# Redesigning a minibinder against a bacterial PfkB-family kinase

Our target was a bacterial kinase of the PfkB family.

Target sequence: MSRGIEQKDSFKKAMRQVYDLYPNCHTVASVLRNIYSVEDSQWSALLLRDGKFYESPVYQVHVYEGVAGGDAFGAGLMHGFLNDFEGQEQVNYAIAASVLKLTIGGDLNLVSEQEIRDVMKKDSASAMKR

Starting binder: MKEKEKEKKILKIVAKELKEIFPDLHDDYPFTIFRLSNNGYLLRFEKDSDEKPEDGNAILEYNEDKDEITVVLMFYNDDGNIIYSSFKIKLQ

Computed backbone of the complex, before any changes:
Amino acid sequence: MSRGIEQKDSFKKAMRQVYDLYPNCHTVASVLRNIYSVEDSQWSALLLRDGKFYESPVYQVHVYEGVAGGDAFGAGLMHGFLNDFEGQEQVNYAIAASVLKLTIGGDLNLVSEQEIRDVMKKDSASAMKR
Amino acid sequence: MKEKEKEKKILKIVAKELKEIFPDLHDDYPFTIFRLSNNGYLLRFEKDSDEKPEDGNAILEYNEDKDEITVVLMFYNDDGNIIYSSFKIKLQ
Repeated sequence: MSRGIEQKDSFKKAMRQVYDLYPNCHTVASVLRNIYSVEDSQWSALLLRDGKFYESPVYQVHVYEGVAGGDAFGAGLMHGFLNDFEGQEQVNYAIAASVLKLTIGGDLNLVSEQEIRDVMKKDSASAMKR
Repeated sequence: MKEKEKEKKILKIVAKELKEIFPDLHDDYPFTIFRLSNNGYLLRFEKDSDEKPEDGNAILEYNEDKDEITVVLMFYNDDGNIIYSSFKIKLQ
């Protein structure tokens, strides 16, 4: 059983160390998880970008298929860079993309930007659309 | 045909920059490339047999207008946490 969201300060410390160690690094992010079972977890993200921390909402996730949402999170970060998102929008978009991938089981390429933005508008995971 | 040559050039430059940023990713670090789009790539870093986490990933996007590559690198640290890092590489 993992309680990563409650270890937020430890994650920020590690992220700062990575950021400071690598002079060409512009961004560091982490996905934080509280794992209660294979199917039930909470997901949140931290983003350190241009020296400032941003925190996403916490989502309660019921995992439909066990394919890792980590690749979806990375793709969401890239989407934010390509579309010149501000840091808060970037981290919120990336975590929403990850959560959506875990709940529908589809390829991220099949999910529209609008569907991801709809997840971003909802309060933490209690409001996942059905 | 030209797509393959562009791909090889991008990967060579990215490998050089990753080596400078992360010296521990030196040499004998095999990886597989997946093409995601015309200018987008996924690199998967294969671990040596039994040691490191099975996956490290880099998502690459080449911007033709700026002639630069954006990299989002995913790796596991010593505590098993996932960390994402990003940087930009100018191709000149």

All structures and binding effects here were estimated by computation, and none has been tested experimentally.

## Glu61 to Arg

We begin with arginine in place of the binder's Glu61, a strand residue that lay against the target's Met78 and Leu82. With this mutation, the binder was predicted to grip the target worse. The variant had no reliable pose, so we can only suspect that a long, positive side chain suited this greasy patch poorly.

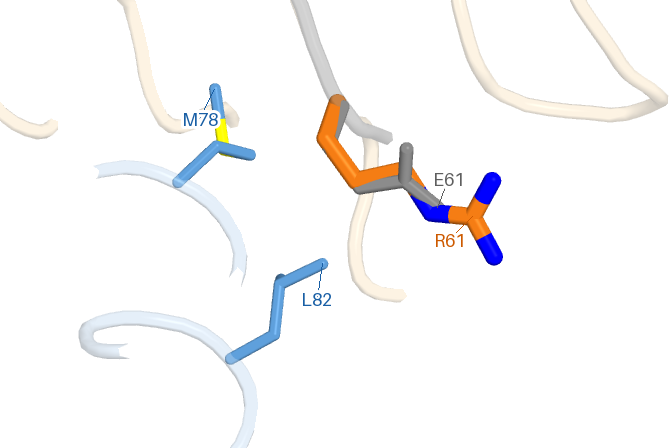
Arginine in place of Glu61 near Met78 and Leu82, with the old side chain gray, the new one orange and target residues blue. In every panel, a dashed line is a polar contact in that particular model; the text follows the consensus of the predictions, so the two can differ.

## Phe22 to Leu

Next came leucine in place of Phe22, a binder loop residue resting on the target's Tyr22. The predicted verdict for binding was no change. Leucine made no lasting contact, suggesting that the aromatic pairing had contributed little. The starting design remained the incumbent, our best so far.

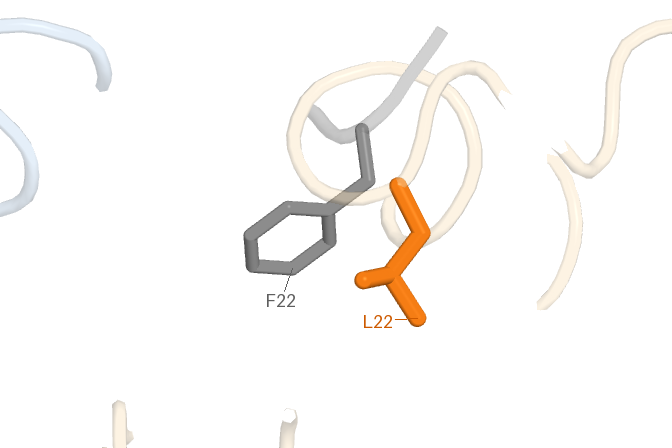
Leucine in place of Phe22, with the old binder overlaid on the new pose and no target residue close enough to draw.

## Ile59 to Val, Glu61 to Lys, Met74 to Phe

This variant had valine in place of Ile59, lysine in place of Glu61 and phenylalanine in place of Met74. Ile59 had covered the target's Gly74, Ala75 and Met78, Glu61 its Met78 and Leu82, while Met74 grazed its Gly70 and Asp71. Per the model, the trio probably impaired recognition. No dependable pose emerged, and we cannot apportion blame, although position 61 again carried a positive charge.

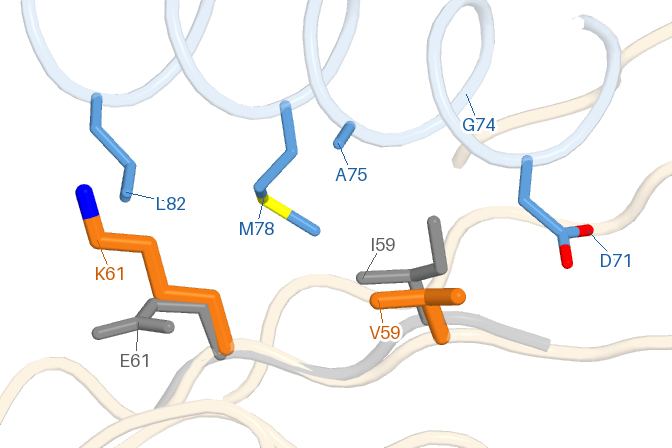
Lysine in place of Glu61 and valine in place of Ile59, overlaid on the earlier pose, with target Asp71, Gly74, Ala75, Met78 and Leu82.

## Leu60 to Val

Now consider valine in place of Leu60, a binder strand residue that only brushed the target's Met78. For this binder, the mutation was predicted to help binding, and the variant became the incumbent. Valine's contact was just as faint, so the interface offered no explanation. Perhaps its beta-branched shape steadied the strand.

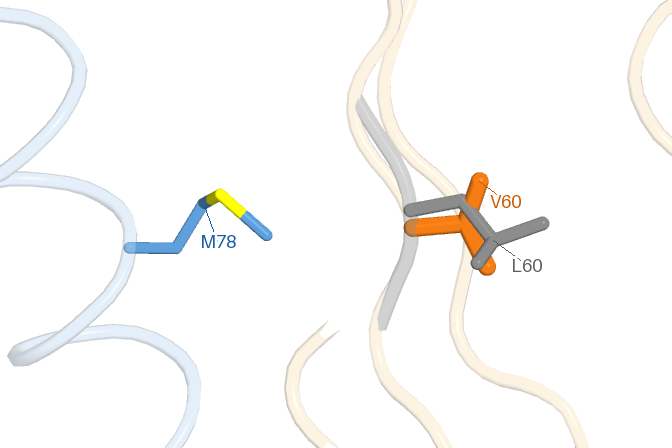
Valine in place of Leu60, beside target Met78.

## Glu61 to Leu, Lys66 to Arg

Here we had leucine in place of Glu61, which contacted the target's Met78 and Leu82, and arginine in place of Lys66, which skimmed its Asp84. With both, the modeled binder gripped the target far worse. There was no trustworthy pose. Leucine looked a natural match for those neighbors, but in this pair, at least, added hydrophobicity was not enough.

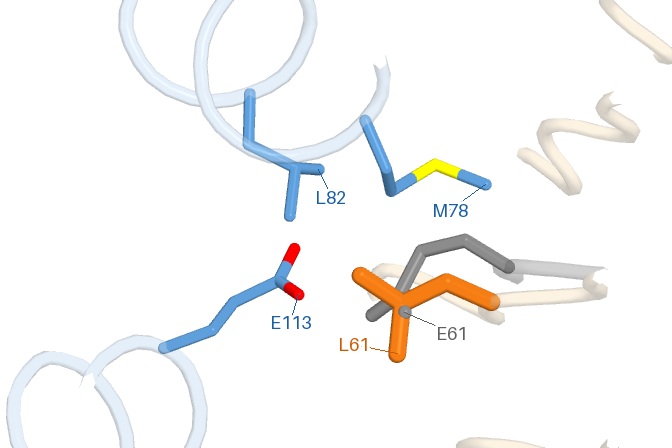
Leucine in place of Glu61, with target Met78, Leu82 and Glu113.

## Glu54 to Lys, Asp55 to Gln

In a binder loop with no persistent target contact, this variant put lysine in place of Glu54 and glutamine in place of Asp55. The computed verdict for binding was impairment. The new residues also stayed clear, while the binder's Tyr84 gained the target's Val31 and its Ile59 lost Ala75. The shift toward positive charge may have acted indirectly.

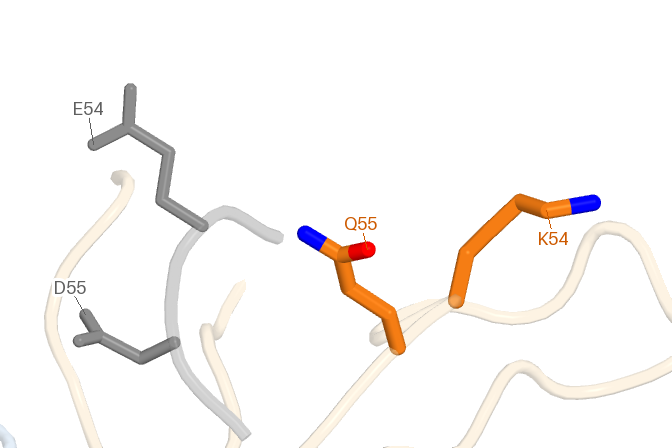
Glutamine in place of Asp55 and lysine in place of Glu54, with the old binder overlaid on the new pose and no target residue within drawing range.

## Tyr84 to Trp

Then came tryptophan in place of the binder's Tyr84. The tyrosine had paired backbones with the target's Ala29, nestled among Ala29, Phe73, Gly74 and Leu77, and hydrogen-bonded to the Gly70 backbone. Per the model, the mutation probably left recognition intact.

Tryptophan kept the pairing and added packing against Ser30, Val31 and Gly70, but gave up Gly74 and the bond to Gly70. The binder's Glu17 also bonded to the target's Asn24. Gains and losses apparently balanced, and the incumbent kept tyrosine.

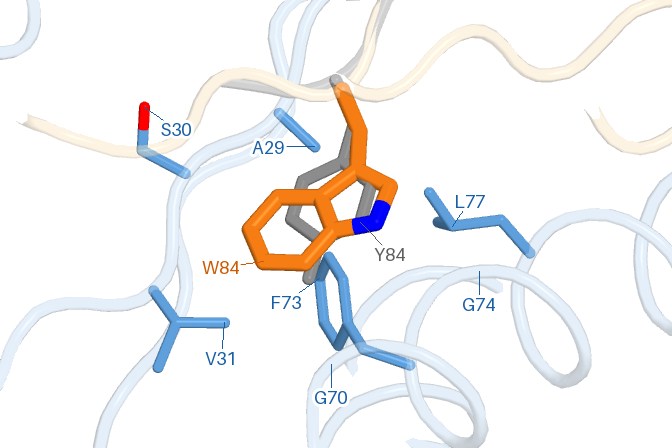
Tryptophan in place of Tyr84, among target Ala29, Ser30, Val31, Gly70, Phe73, Gly74 and Leu77.

## Leu36 to Ala, Glu54 to Lys, Ile82 to Ser

This variant combined alanine in place of Leu36, lysine in place of Glu54 and serine in place of Ile82. Leu36 had leaned on the target's Leu108, Glu54 had no regular partner, and Ile82 grazed target residues 29 to 31 and Gly70. For this binder, the set was predicted to hinder binding.

Ser82 paired backbones with the target's Val31, and binder residues 80 and 81 bonded to its Arg33, but Ala36 lost Leu108. Lost packing or the recurring lysine may have outweighed the new hydrogen bonds.

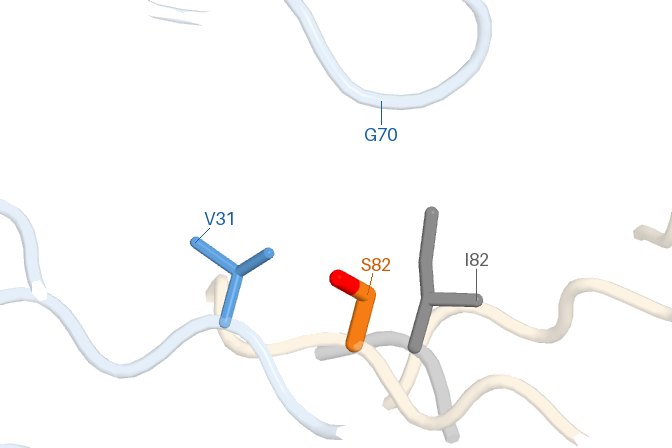
Serine in place of Ile82, with target Val31 and Gly70.

## Ile21 to Met, Ser85 to Leu, Ser86 to Val

Next we had methionine in place of Ile21, leucine in place of Ser85 and valine in place of Ser86. Ile21 had brushed the target's Tyr22, and Ser85 its Val18, Cys25, Thr27 and Val28. Ser86 had bonded to Thr27 through backbone and side chain, and touched Phe81. With these mutations, the binder was expected to grip better, giving us a new incumbent.

Met21 reached the target's Asn24, and Leu85 settled onto Val18 and Tyr22. Val86 paired backbones with His26 and Thr27 and packed against Thr27 and Phe81. Nonpolar side chains plausibly covered this surface better than serines, though none was tested alone.

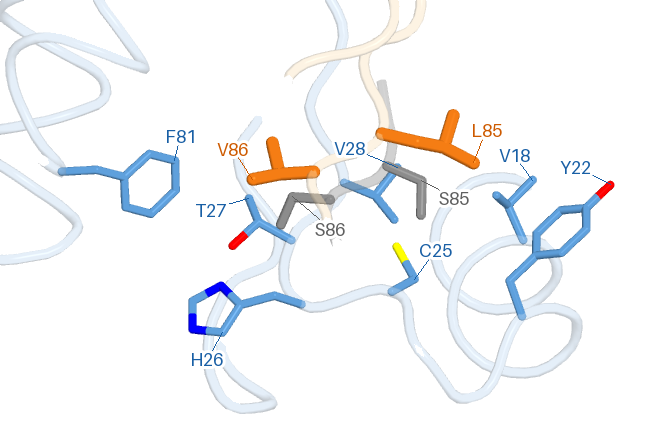
Valine in place of Ser86 and leucine in place of Ser85, with target Val18, Tyr22, Cys25, His26, Thr27, Val28 and Phe81.

## Glu54 to Ile, Asn81 to Ile

This pair put isoleucine in place of both Glu54, which lacked a stable contact, and Asn81, which lay on the target's Phe11. The predicted verdict for binding was no change. The pose moved, and neither isoleucine found a consistent partner, so the extra nonpolar surface apparently went unused. The incumbent stayed.

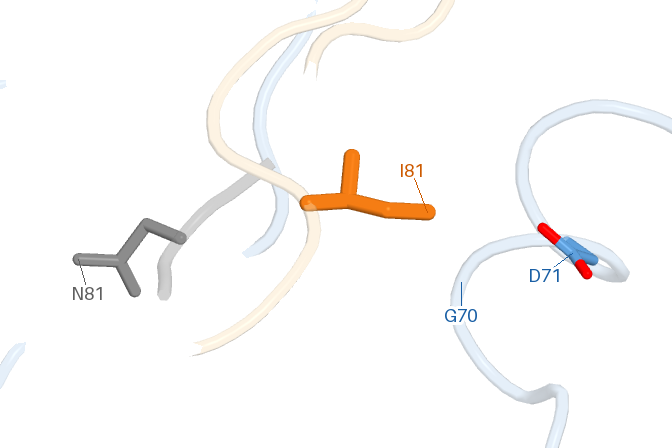
Isoleucine in place of Asn81, with the old binder overlaid on the new pose, near target Gly70 and Asp71.

## Ser37 to Tyr

Now take tyrosine in place of Ser37, a binder loop residue with no sustained target contact. Per the model, this probably impaired recognition. The ring merely grazed the target's Asn109, which does not explain the decline.

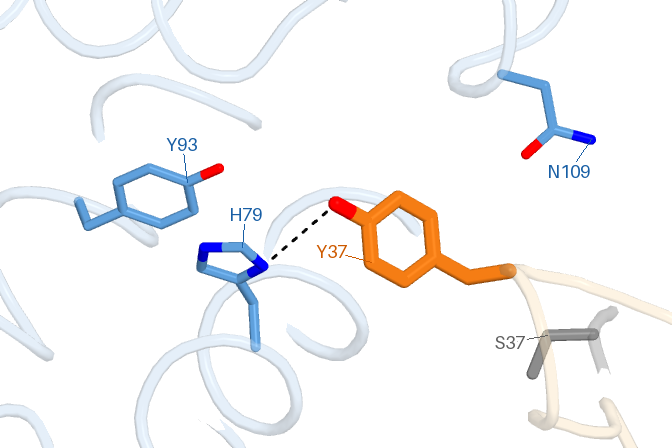
Tyrosine in place of Ser37, with the old binder overlaid on the new pose, near target His79, Tyr93 and Asn109.

## Asn81 to Ile, Ile82 to Pro, Tyr84 to Trp

Here one binder strand received isoleucine in place of Asn81, proline in place of Ile82 and tryptophan in place of Tyr84. Asn81 had touched the target's Phe11, Ile82 had paired with Val31, and Tyr84 had occupied the pocket around Ala29 and Phe73. For this binder, the combination was predicted to help binding, and it became the incumbent.

The pose shifted, with some peripheral contacts lost. Ile81 packed against the target's Phe11 and Ala14, and Pro82's backbone bonded to Ser30. Trp84 spread onto Ser30 and Gly70, this time keeping the Gly70 hydrogen bond. Isoleucine and tryptophan had each appeared in neutral variants, so proline may have positioned them, but no variant isolated its role.

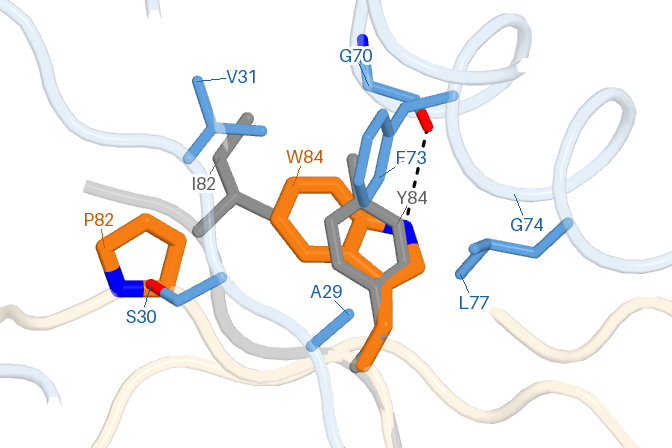
Tryptophan in place of Tyr84 and proline in place of Ile82, with target Ala29, Ser30, Val31, Gly70, Phe73, Gly74 and Leu77.

## Pro82 to Val, Trp84 to Val, Val86 to Ser

The same strand then took valine in place of both Pro82 and Trp84, and serine in place of Val86. These had respectively bonded to the target's Ser30, filled the Phe73 pocket, and covered Thr27 and Phe81. With these mutations, the modeled binder gripped far worse.

The backbone bonds at all three positions survived, but Val84 lost Ser30, Val31 and Gly70, and Ser86 traded packing on Thr27 for a hydrogen bond. An underfilled pocket is a plausible cause, suggesting that strand pairing alone was insufficient.

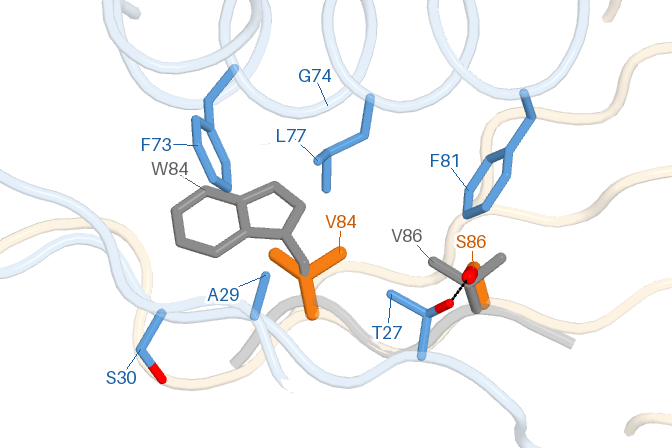
Valine in place of Trp84 and serine in place of Val86, with target Thr27, Ala29, Ser30, Phe73, Gly74, Leu77 and Phe81.

## Glu17 to Asp

Next was aspartate in place of Glu17, a binder helix residue that just reached the target's Asn24. The computed verdict for binding was impairment. That contact vanished, as did Trp84's bond to the target's Gly70. Aspartate is shorter and less comfortable in helices, and either property might have mattered.

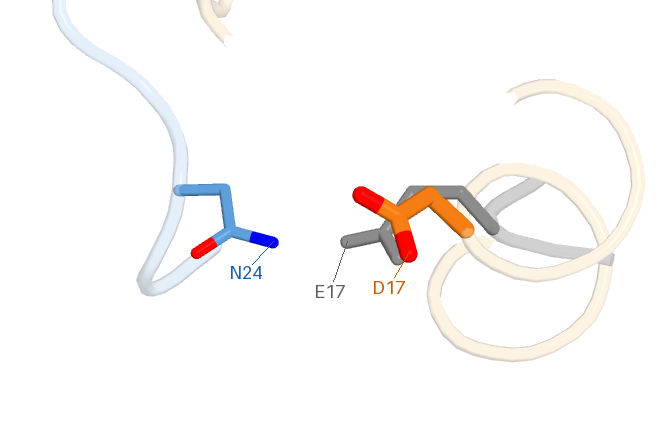
Aspartate in place of Glu17, near target Asn24.

## Glu61 to Ala

We return to the binder residue against the target's Met78 and Leu82, with alanine in place of Glu61. Per the model, recognition probably remained intact. Alanine kept only Met78, while the binder's Thr70 and Lys88 picked up the target's Phe81. Trp84's bond to Gly70 disappeared here too. Neither that bond nor the acidic group seemed essential, though the incumbent retained glutamate.

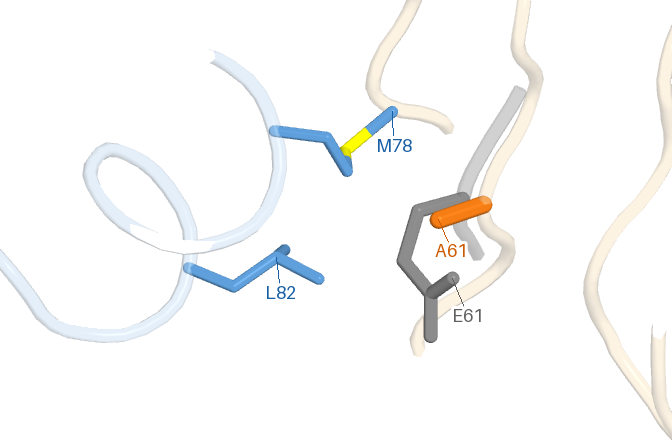
Alanine in place of Glu61, with target Met78 and Leu82.

## Glu61 to Met, Ile81 to Ala

This variant had methionine in place of Glu61, again at the target's Met78 and Leu82, and alanine in place of Ile81, which contacted its Phe11 and Ala14. For this binder, the pair was predicted to hinder binding. Methionine preserved both contacts, but alanine held neither, and Pro82 lost its bond to the target's Ser30. That points toward position 81, without clearing methionine.

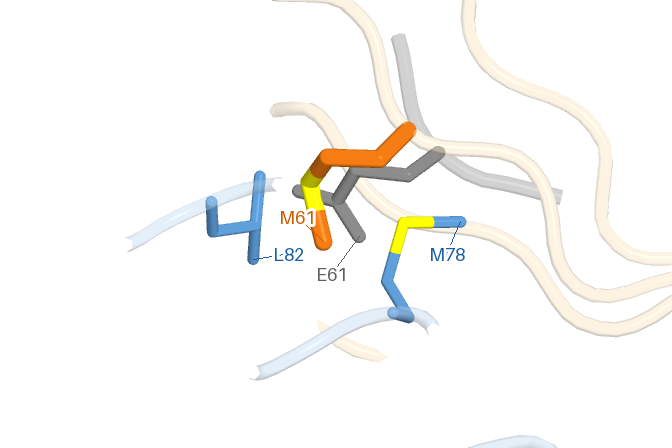
Methionine in place of Glu61, with target Met78 and Leu82.

## Thr70 to Ser, Phe87 to Met

Here we had serine in place of Thr70, which sat on the target's Met78, and methionine in place of Phe87, which brushed its Asn24 and Cys25. With both, the binder was expected to grip better, and the variant became the incumbent.

Ser70 contacted the target's Met78 and Phe81, while Met87 stayed peripheral. The binder's Lys88 also reached Phe81, and Met21 bonded to Tyr22, although Phe22 lost Tyr22 and Trp84 lost its Gly70 bond. Slimmer side chains may have let the binder settle closer.

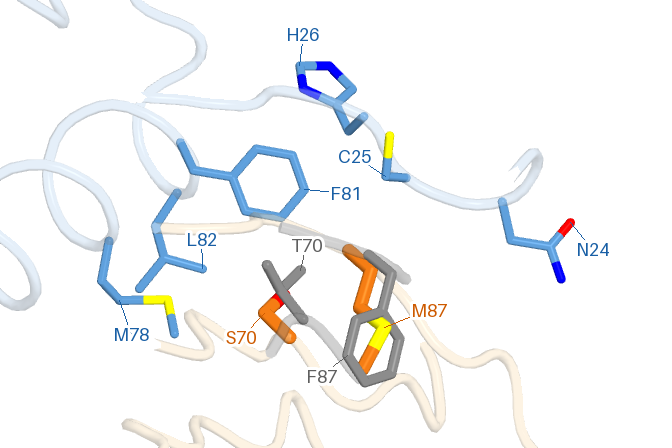
Serine in place of Thr70 and methionine in place of Phe87, with target Asn24, Cys25, His26, Met78, Phe81 and Leu82.

## What this target wants

That last variant was the best overall, with a confidently modeled interface and predicted binding far better than the start. It carried forward Met21, Val60, Ser70, Ile81, Pro82, Trp84, Leu85, Val86 and Met87.

Final binder: MKEKEKEKKILKIVAKELKEMFPDLHDDYPFTIFRLSNNGYLLRFEKDSDEKPEDGNAIVEYNEDKDEISVVLMFYNDDGIPIWLVMKIKLQ

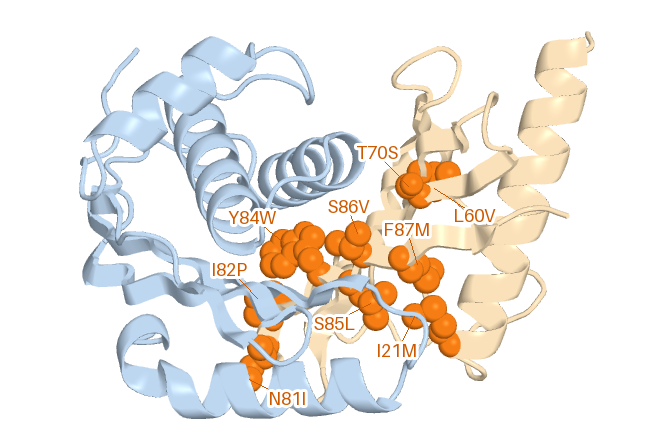
The final complex, with the target pale blue, the binder pale orange and mutated side chains as orange spheres.

The predictions favored a binder strand that paired with the target's His26, Thr27 and Ala29 and carried nonpolar side chains. That meant a large aromatic at 84 for the Phe73 and Leu77 pocket, and valine at 86 against Thr27 and Phe81. It also meant aliphatic residues at 81, 83 and 85 against the target's Phe11, Ala14, Met15, Val18 and Tyr22, accompanied by proline at 82.

Alongside, the favored design covered the target's Met78 with Ile59, Glu61, Ser70 and Val72, while its Arg44 formed a salt bridge with the target's Asp71. Position 61 tolerated alanine, but every variant with arginine, lysine, leucine or methionine there fared worse.

The predictions also argued against aspartate at binder position 17 and tyrosine at 37. With less certainty, since these mutations came in groups, they discouraged lysine at 54 and small side chains at 81 or 84.